The target was small ribosomal subunit protein eS24 from Methanothermobacter, possibly represented by a single domain.

Target sequence: MEIKITDEKENPLLSRTEIKFECLYHGEPTPKILEVKKKLVAMLNSDKDLLVVDALKPYFGEGKAKGYAKLYQDKKALEEIEQKHVIEKNLEEKMETEGEE

Starting minibinder: GHLFRFFQRFRAPKRNLRRVVTGFIRIAKFIEEELEKYGTVKREIEAEDNTLVATFWDVDDPDNPELLGRMIMDIYDDSEDTYLFDLYINVN

Backbone model:
């Protein structure tokens, strides 16, 4: 899987950088959000806790997808602005459980 | 009937901009929660230059999203230390 960043736009009102990209995966299944996120974090030299992948929209029959990601300036901004389901899609596979109820 | 139709103009110190933006987002989350009583809702929050936009979509059919409405906040210079805010809400 290969990622090509097509646009980066600063958004100071929302304390984030907005990133448009294409994901290329010829002959393979559409990549999962977390696979894309890991590569984006590495490419951007960013903090995994501040980046969310919002959408990945495949082009039918082309082995590529259009993507949108957001890199926040701090965790408070991310938690205040993002939708819960977007945050949940971007959580790593396994989380520590504190065991409280 | 319309769930939310509202206009308000207000002023705040420029140093309070983040607090005002947080308020905008909290209102957008409230609207999303109310709309979710009637279906699957996607909320998008975007900003260009001096305008914040929250857009609400019905995505029960993900191939055919239906626009439910928008909340828009325009931000203007008012004085050396003050912004002027126009808040518009039009959501069904």
């Amino acid at each position: 899987m290969e990622i090509k960043i097509t646009d980066e736009k600063e958004n100071p009102l929302l304390s984030r950088t907005e990133i448009k990209f294409e994901c290329l995966y010829h002959g393979e299944p559409t990549p999962k959000i977390l696979e894309v996120k890991k590569k984006l974090v590495a490419m951007l030299n960013s903090d995994k806790d501040l980046l969310v992948v919002d959408a990945l929209k495949p082009y039918f029959g082309e082995g590529k997808a259009k993507g949108y990601a957001k890199l926040y300036q701090d965790k408070k901004a991310l938690e205040e602005i993002e939708q819960k389901h977007v945050i949940e899609k971007n959580l790593e596979e396994k989380m520590e459980t504190e065991g409280e109820e | 009937g319309h769930l939310f139709r509202f206009f308000q103009r207000f002023r705040a110190p420029k140093r309070n901009l983040r607090r005002v933006v947080t308020g905008f987002i909290r209102i957008a989350k409230f609207i999303e929660e109310e709309l979710e009583k009637y279906g699957t809702v996607k909320r998008e929050i975007e900003a260009e230059d001096n305008t914040l936009v929250a857009t609400f979509w019905d995505v029960d059919d993900p191939d055919n999203p239906e626009l439910l409405g928008r909340m828009i906040m325009d931000i203007y210079d008012d004085s050396e230390d003050t912004y002027l805010f126009d808040l518009y809400i039009n959501v069904n």

All structures and binding outcomes described here came from computational prediction, and none was measured.

## Step 1: I25K

Of the two, the starting design and the I25K variant, the better predicted binder was the starting design, which remained the incumbent. Ile25, in the binder's first helix, had rested against target Ile81. With lysine there, the complex could not be modelled reliably, probably because a charged side chain was a poor partner for this hydrophobic residue.

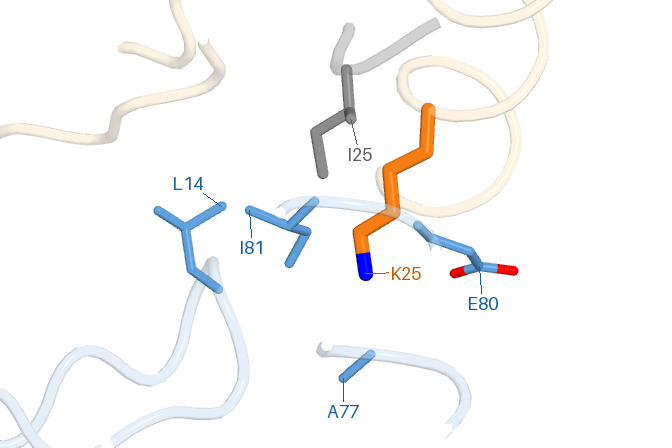
Close-up of I25K with target Leu14, Glu80 and Ile81, showing the old side chain in gray, the new one in orange and target residues in blue. Throughout, dashed lines are the polar contacts of just the one model drawn; the text follows the consensus of the predictions, so the two can differ.

## Step 2: A47R

Against the target, the A47R form was predicted to perform worse than the incumbent. Ala47, in the binder's second strand, had formed a backbone hydrogen bond to target Asn11 and lain against Leu13 and Leu14. The variant had no dependable binding geometry, suggesting that a long, charged side chain did not fit beside these leucines.

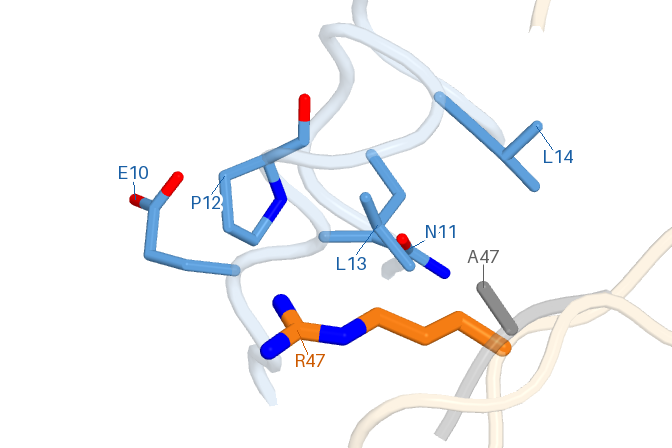
A47R laid onto the earlier design's pose, with target Asn11, Pro12, Leu13 and Leu14.

## Step 3: I75Y

In silico, the I75Y variant's affinity improved over the incumbent, and the mutation was carried forward. Both isoleucine and tyrosine at this position in the binder's fourth strand contacted target Leu13, while binder Leu52 lost its contact with target Leu14. The aromatic ring may have covered Leu13 more fully, although the contacts alone did not account for the gain.

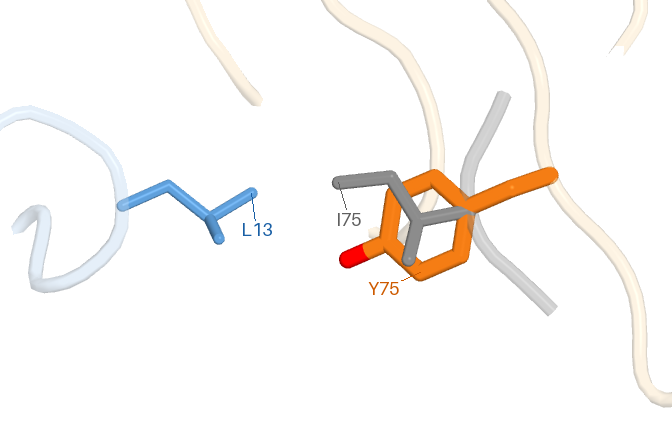
I75Y beside target Leu13.

## Step 4: K29R

Of the incumbent and the K29R variant, the variant was the better predicted binder and became the new incumbent. Lys29, in the first helix, had hydrogen bonded to the backbone of target Glu79 and Glu80, whereas arginine bonded only to that of Glu80. Both side chains offer positive charge to this acidic helical segment, and the contacts did not reveal why arginine was preferred.

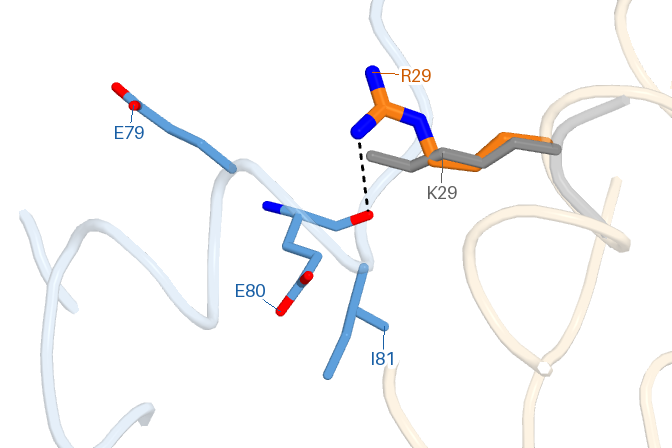
K29R with target Glu79, Glu80 and Ile81.

## Step 5: R43F

The R43F form was predicted to perform far worse against the target than the incumbent. Phenylalanine kept this second-strand position's contact and backbone hydrogen bond with target Gln83, but lost the bond that Arg43 had made to the backbone of Ile81. Binder Glu32 and Val41 also disengaged from Gln83, while Thr22 and Arg29 gained hydrogen bonds to target Glu80 and the Glu82 backbone, respectively. The arginine's donor groups, which phenylalanine lacks, probably helped secure this region.

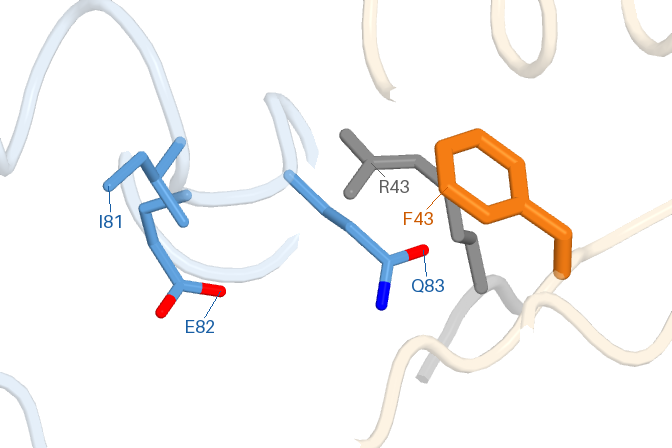
R43F with target Ile81, Glu82 and Gln83.

## Step 6: E44D

The computed affinity of the E44D variant was on par with the incumbent's, so the mutation was not adopted. Glu44, in the second strand, had made no lasting contact with the target. Aspartate placed a negative charge near target Asp54, but the potential repulsion carried no evident cost.

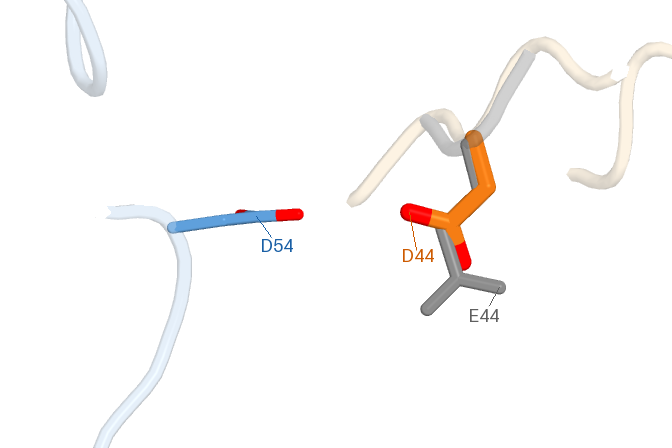
E44D near target Asp54.

## Step 7: Q8K, E32S and E44D

Between the incumbent and the Q8K/E32S/E44D variant, the prediction favored the variant, and all three mutations were carried forward. Position 8, in the first strand, engaged the target with neither side chain, and Asp44 again lay near target Asp54. In the first helix, serine gave up Glu32's hydrogen bond and contact with target Gln83. Binder Glu36 now bonded to Gln83 instead, Arg43 gained a bond to the backbone of target Glu82, and Ile45 reached target Ile81.

Shortening residue 32 may have let this region settle more closely. However, only E44D had been tested alone, with no clear effect, so the gain could not be assigned to any one mutation.

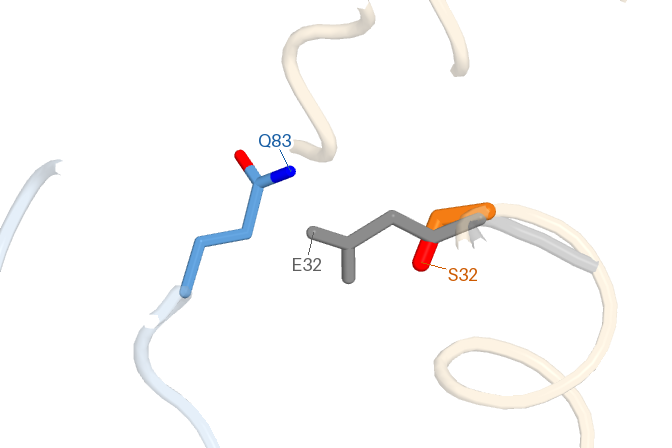
E32S beside target Gln83.

## Step 8: T22L

Against the target, the T22L form was expected to perform about as well as the incumbent, and it was not retained. Thr22, in the first helix, had only grazed target Glu80. Leucine made fuller contact with that residue, and binder Arg29 formed a salt bridge to it, yet these additions brought no clear predicted benefit.

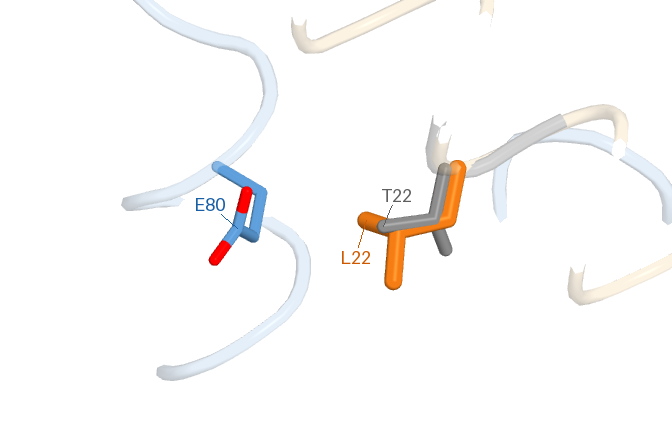
T22L beside target Glu80.

## Step 9: A47P

In silico, the A47P variant's affinity fell far below the incumbent's. Proline touched target Asn11 and Leu14 but lost alanine's contact with Leu13 and its backbone hydrogen bond to Asn11. Along the same strand, the Arg43 bond to target Glu82, the Ile45 contact with target Ile81 and the Glu48 salt bridge to target Lys9 disappeared, and Glu46 approached the like-charged target Glu18. Proline has no amide hydrogen and restricts the backbone, so it probably disturbed the pairing of this strand with the target.

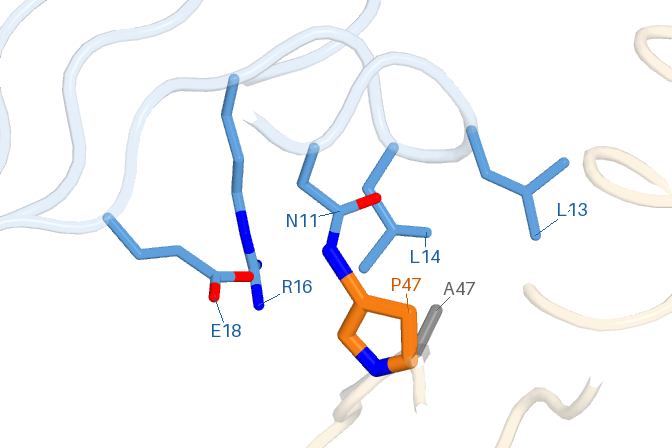
A47P with target Asn11, Leu13, Leu14, Arg16 and Glu18.

## Step 10: I25W

Of the incumbent and the I25W variant, the incumbent was by far the better predicted binder. Ile25 had fitted against target Glu80 and Ile81, and tryptophan left the binder without a reliable placement. Together with I25K, this suggested that the site needed a nonpolar side chain of moderate size, accommodating neither a charge nor a bulky ring system.

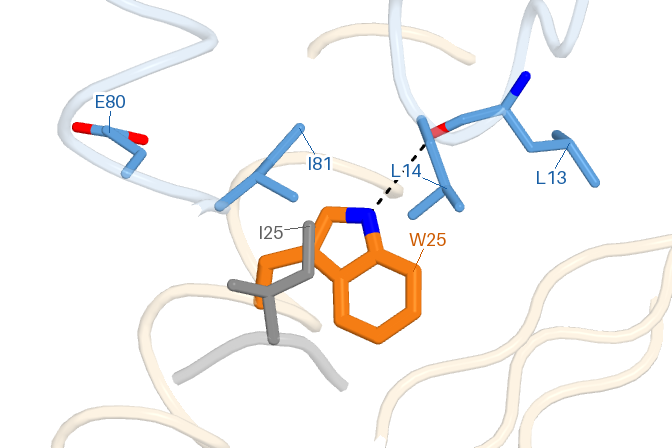
I25W with target Leu13, Leu14, Glu80 and Ile81.

## Step 11: R5S, D74N and D78L

The R5S/D74N/D78L form was predicted to perform on a par with the incumbent, which stayed in place. Binder position 5, in the first strand, and positions 74 and 78, in the fourth, had no persistent target contacts before or after mutation. Binder Arg18 gained a hydrogen bond to the backbone of target Leu13. Removing these charges outside the contact surface appeared to matter little.

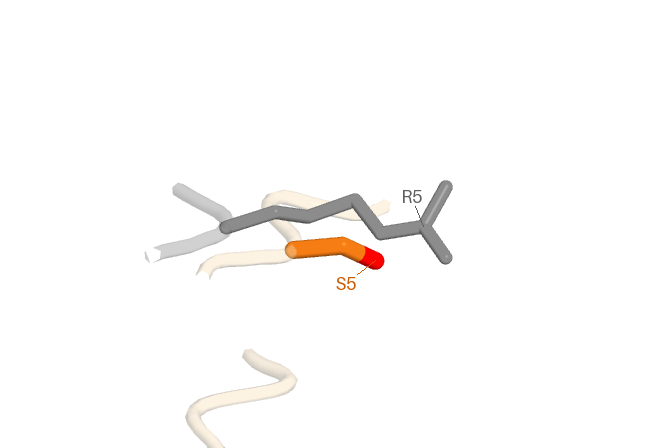
R5S, with no target residue near enough to be drawn.

## Step 12: R29Y, V41I and R43A

The computed affinity of the R29Y/V41I/R43A variant declined sharply relative to the incumbent. Arg29 had by then made only marginal contact with target Glu79 and Glu80, and Val41 had formed a backbone hydrogen bond to Gln83. Arg43 had bonded to the backbone of target Ile81 and Glu82 and engaged Gln83 through both contact and a backbone bond. No trustworthy complex emerged for the variant. Loss of Arg43 was a plausible cause given R43F, although the three effects could not be separated.

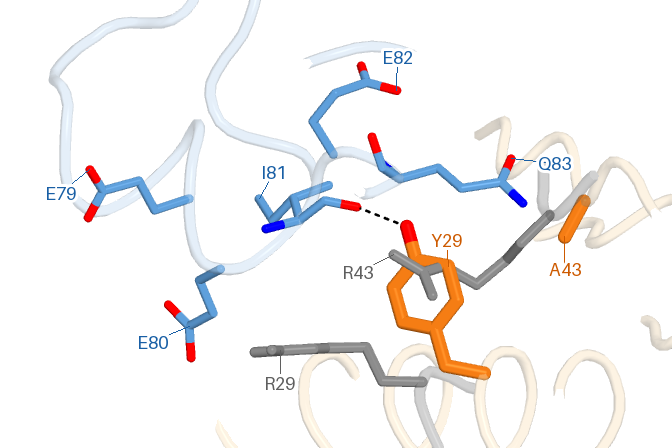
R29Y and R43A with target residues Glu79 to Gln83.

## Step 13: L52R

Between the incumbent and the L52R variant, the prediction strongly favored the incumbent. Leu52, in the third strand, had joined binder Leu17, Ala47 and Tyr75 in surrounding target Leu13. With arginine, the binding arrangement became uncertain, probably because this hydrophobic cluster could not accommodate a charged group.

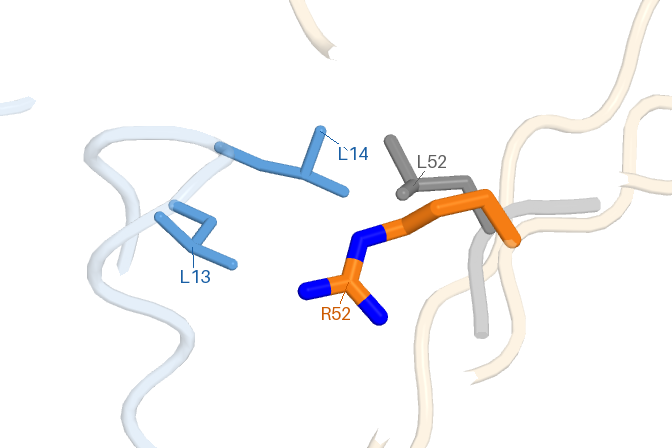
L52R with target Leu13 and Leu14.

## Step 14: E46I, A47F and E48D

Against the target, the E46I/A47F/E48D form was predicted to perform far worse than the incumbent. Most contacts along this stretch of the second strand survived. Ile46 brushed target Leu14 and Arg16 as glutamate had, and Asp48 preserved the salt bridge to Lys9. Phe47 kept the backbone bond to Asn11 and the contacts with Leu13 and Leu14, and also leaned against Asn11, but binder Tyr75 lost contact with Leu13. Crowding by the new ring would be consistent with the other substitutions at position 47, although A47F was not tested alone.

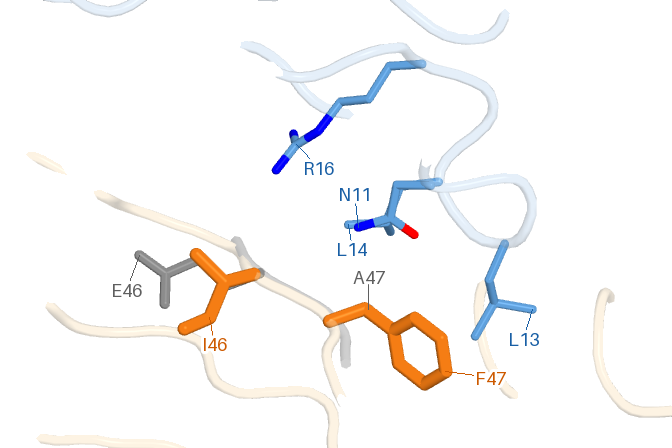
A47F and E46I with target Asn11, Leu13, Leu14 and Arg16.

## Step 15: L17D, R29K and R43E

In silico, the L17D/R29K/R43E variant's affinity dropped well below the incumbent's. Leu17, in the first helix, had lain against target Leu13, Arg29 had skimmed Glu79 and Glu80, and Arg43 had bonded to the segment from Ile81 to Gln83. The variant could not be positioned with confidence. Aspartate brought charge to a hydrophobic contact, glutamate could not replace arginine as a hydrogen bond donor, and lysine reversed an earlier favorable mutation. Any of these may have contributed.

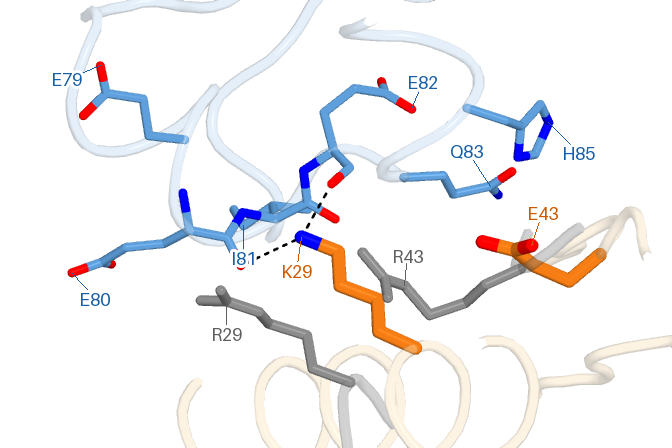
R43E and R29K with target residues Glu79 to Gln83 and His85.

## Step 16: R18T

Of the incumbent and the R18T variant, neither was the better predicted binder, and Arg18 was kept. This first-helix arginine had hydrogen bonded to target Ser15 and the backbone of Pro12, whereas the shorter threonine made no sustained target contact. The lost bonds apparently contributed little, perhaps because water could satisfy the same groups.

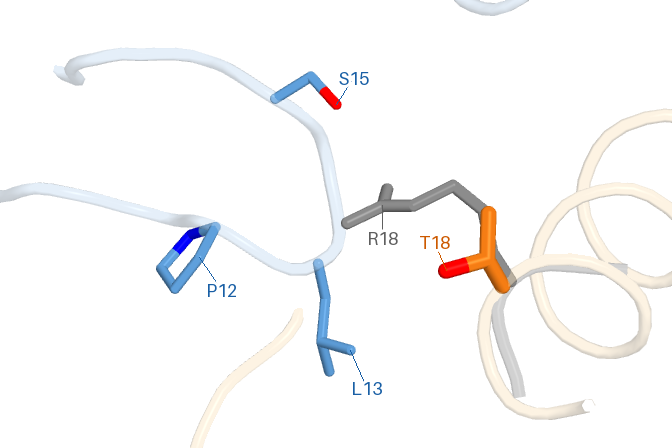
R18T with target Pro12, Leu13 and Ser15.

## Step 17: R18N

The R18N form was expected to perform on a par with the incumbent and was not adopted. Like threonine, asparagine gave up the bonds to target Pro12 and Ser15 without forming stable replacements. This supported the inference that the interface did not depend on the long, charged side chain of Arg18.

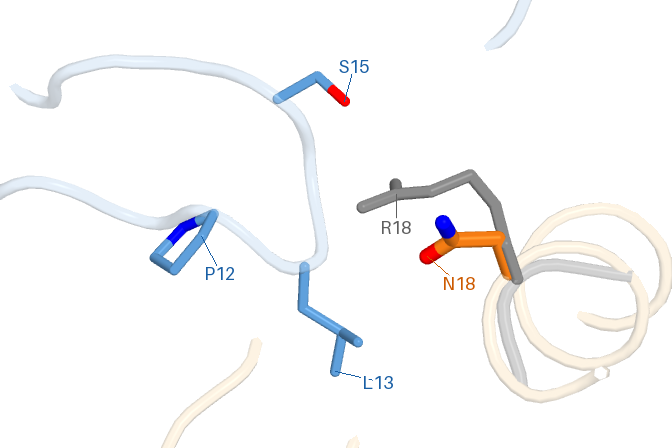
R18N with target Pro12, Leu13 and Ser15.

## Step 18: V41M

The computed affinity of the V41M variant was similar to the incumbent's, and valine was retained. Methionine preserved this second-strand position's backbone hydrogen bond to target Gln83 and added one to His85. Since these interactions used the main chain, the identity of the side chain may have been of little consequence.

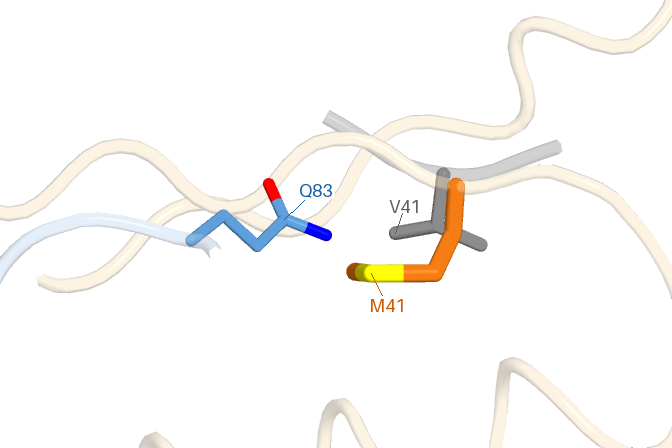
V41M beside target Gln83.

## Resulting design and target preferences

The best design overall came from step 7 and carried Q8K, K29R, E32S, E44D and I75Y. It was predicted to bind far better than the starting design, with a confidently modelled interface.

Final sequence: GHLFRFFKRFRAPKRNLRRVVTGFIRIARFISEELEKYGTVKRDIEAEDNTLVATFWDVDDPDNPELLGRMIMDYYDDSEDTYLFDLYINVN

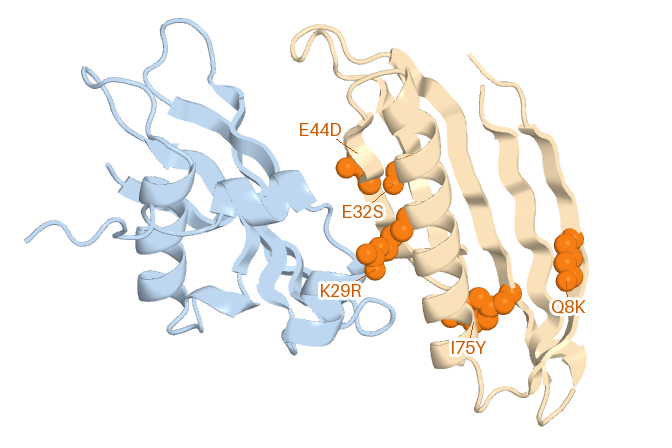
The whole final complex, with the target in pale blue, the binder in pale orange and side chains that differ from the start as orange spheres.

The predictions favored a hydrophobic enclosure for target Leu13, formed by binder Leu17, Val21, Ala47, Leu52 and Tyr75, with tyrosine preferred to isoleucine at position 75. Binder Ile45 and Ala47 covered target Leu14, while Ile25 and Ile45 met target Ile81. Position 25 was best served by a medium-sized aliphatic residue, and position 47 by a small one with an intact backbone amide.

The favored design also ran its second strand along the target, with backbone hydrogen bonds from Val41 and Arg43 to target Gln83, from Ile45 to Arg16 and from Ala47 to Asn11. Arginine was preferred at position 43, where it bonded to the backbone of target Ile81 and Glu82, and it outperformed lysine at position 29, near target Glu80. Salt bridges from binder Lys42 to target Asp54 and from Glu48 to target Lys9 accompanied these contacts, as did a hydrogen bond from Glu36 to target Gln83, but their individual value was not established.

Binder positions 18, 22, 41 and 44 tolerated the single substitutions tried, as did 5, 74 and 78 in combination, and added contacts did not necessarily improve predicted binding. The predictions argued against charged side chains at positions 25, 47 and 52, tryptophan at 25, proline and probably other enlargements at 47, and replacement of Arg43.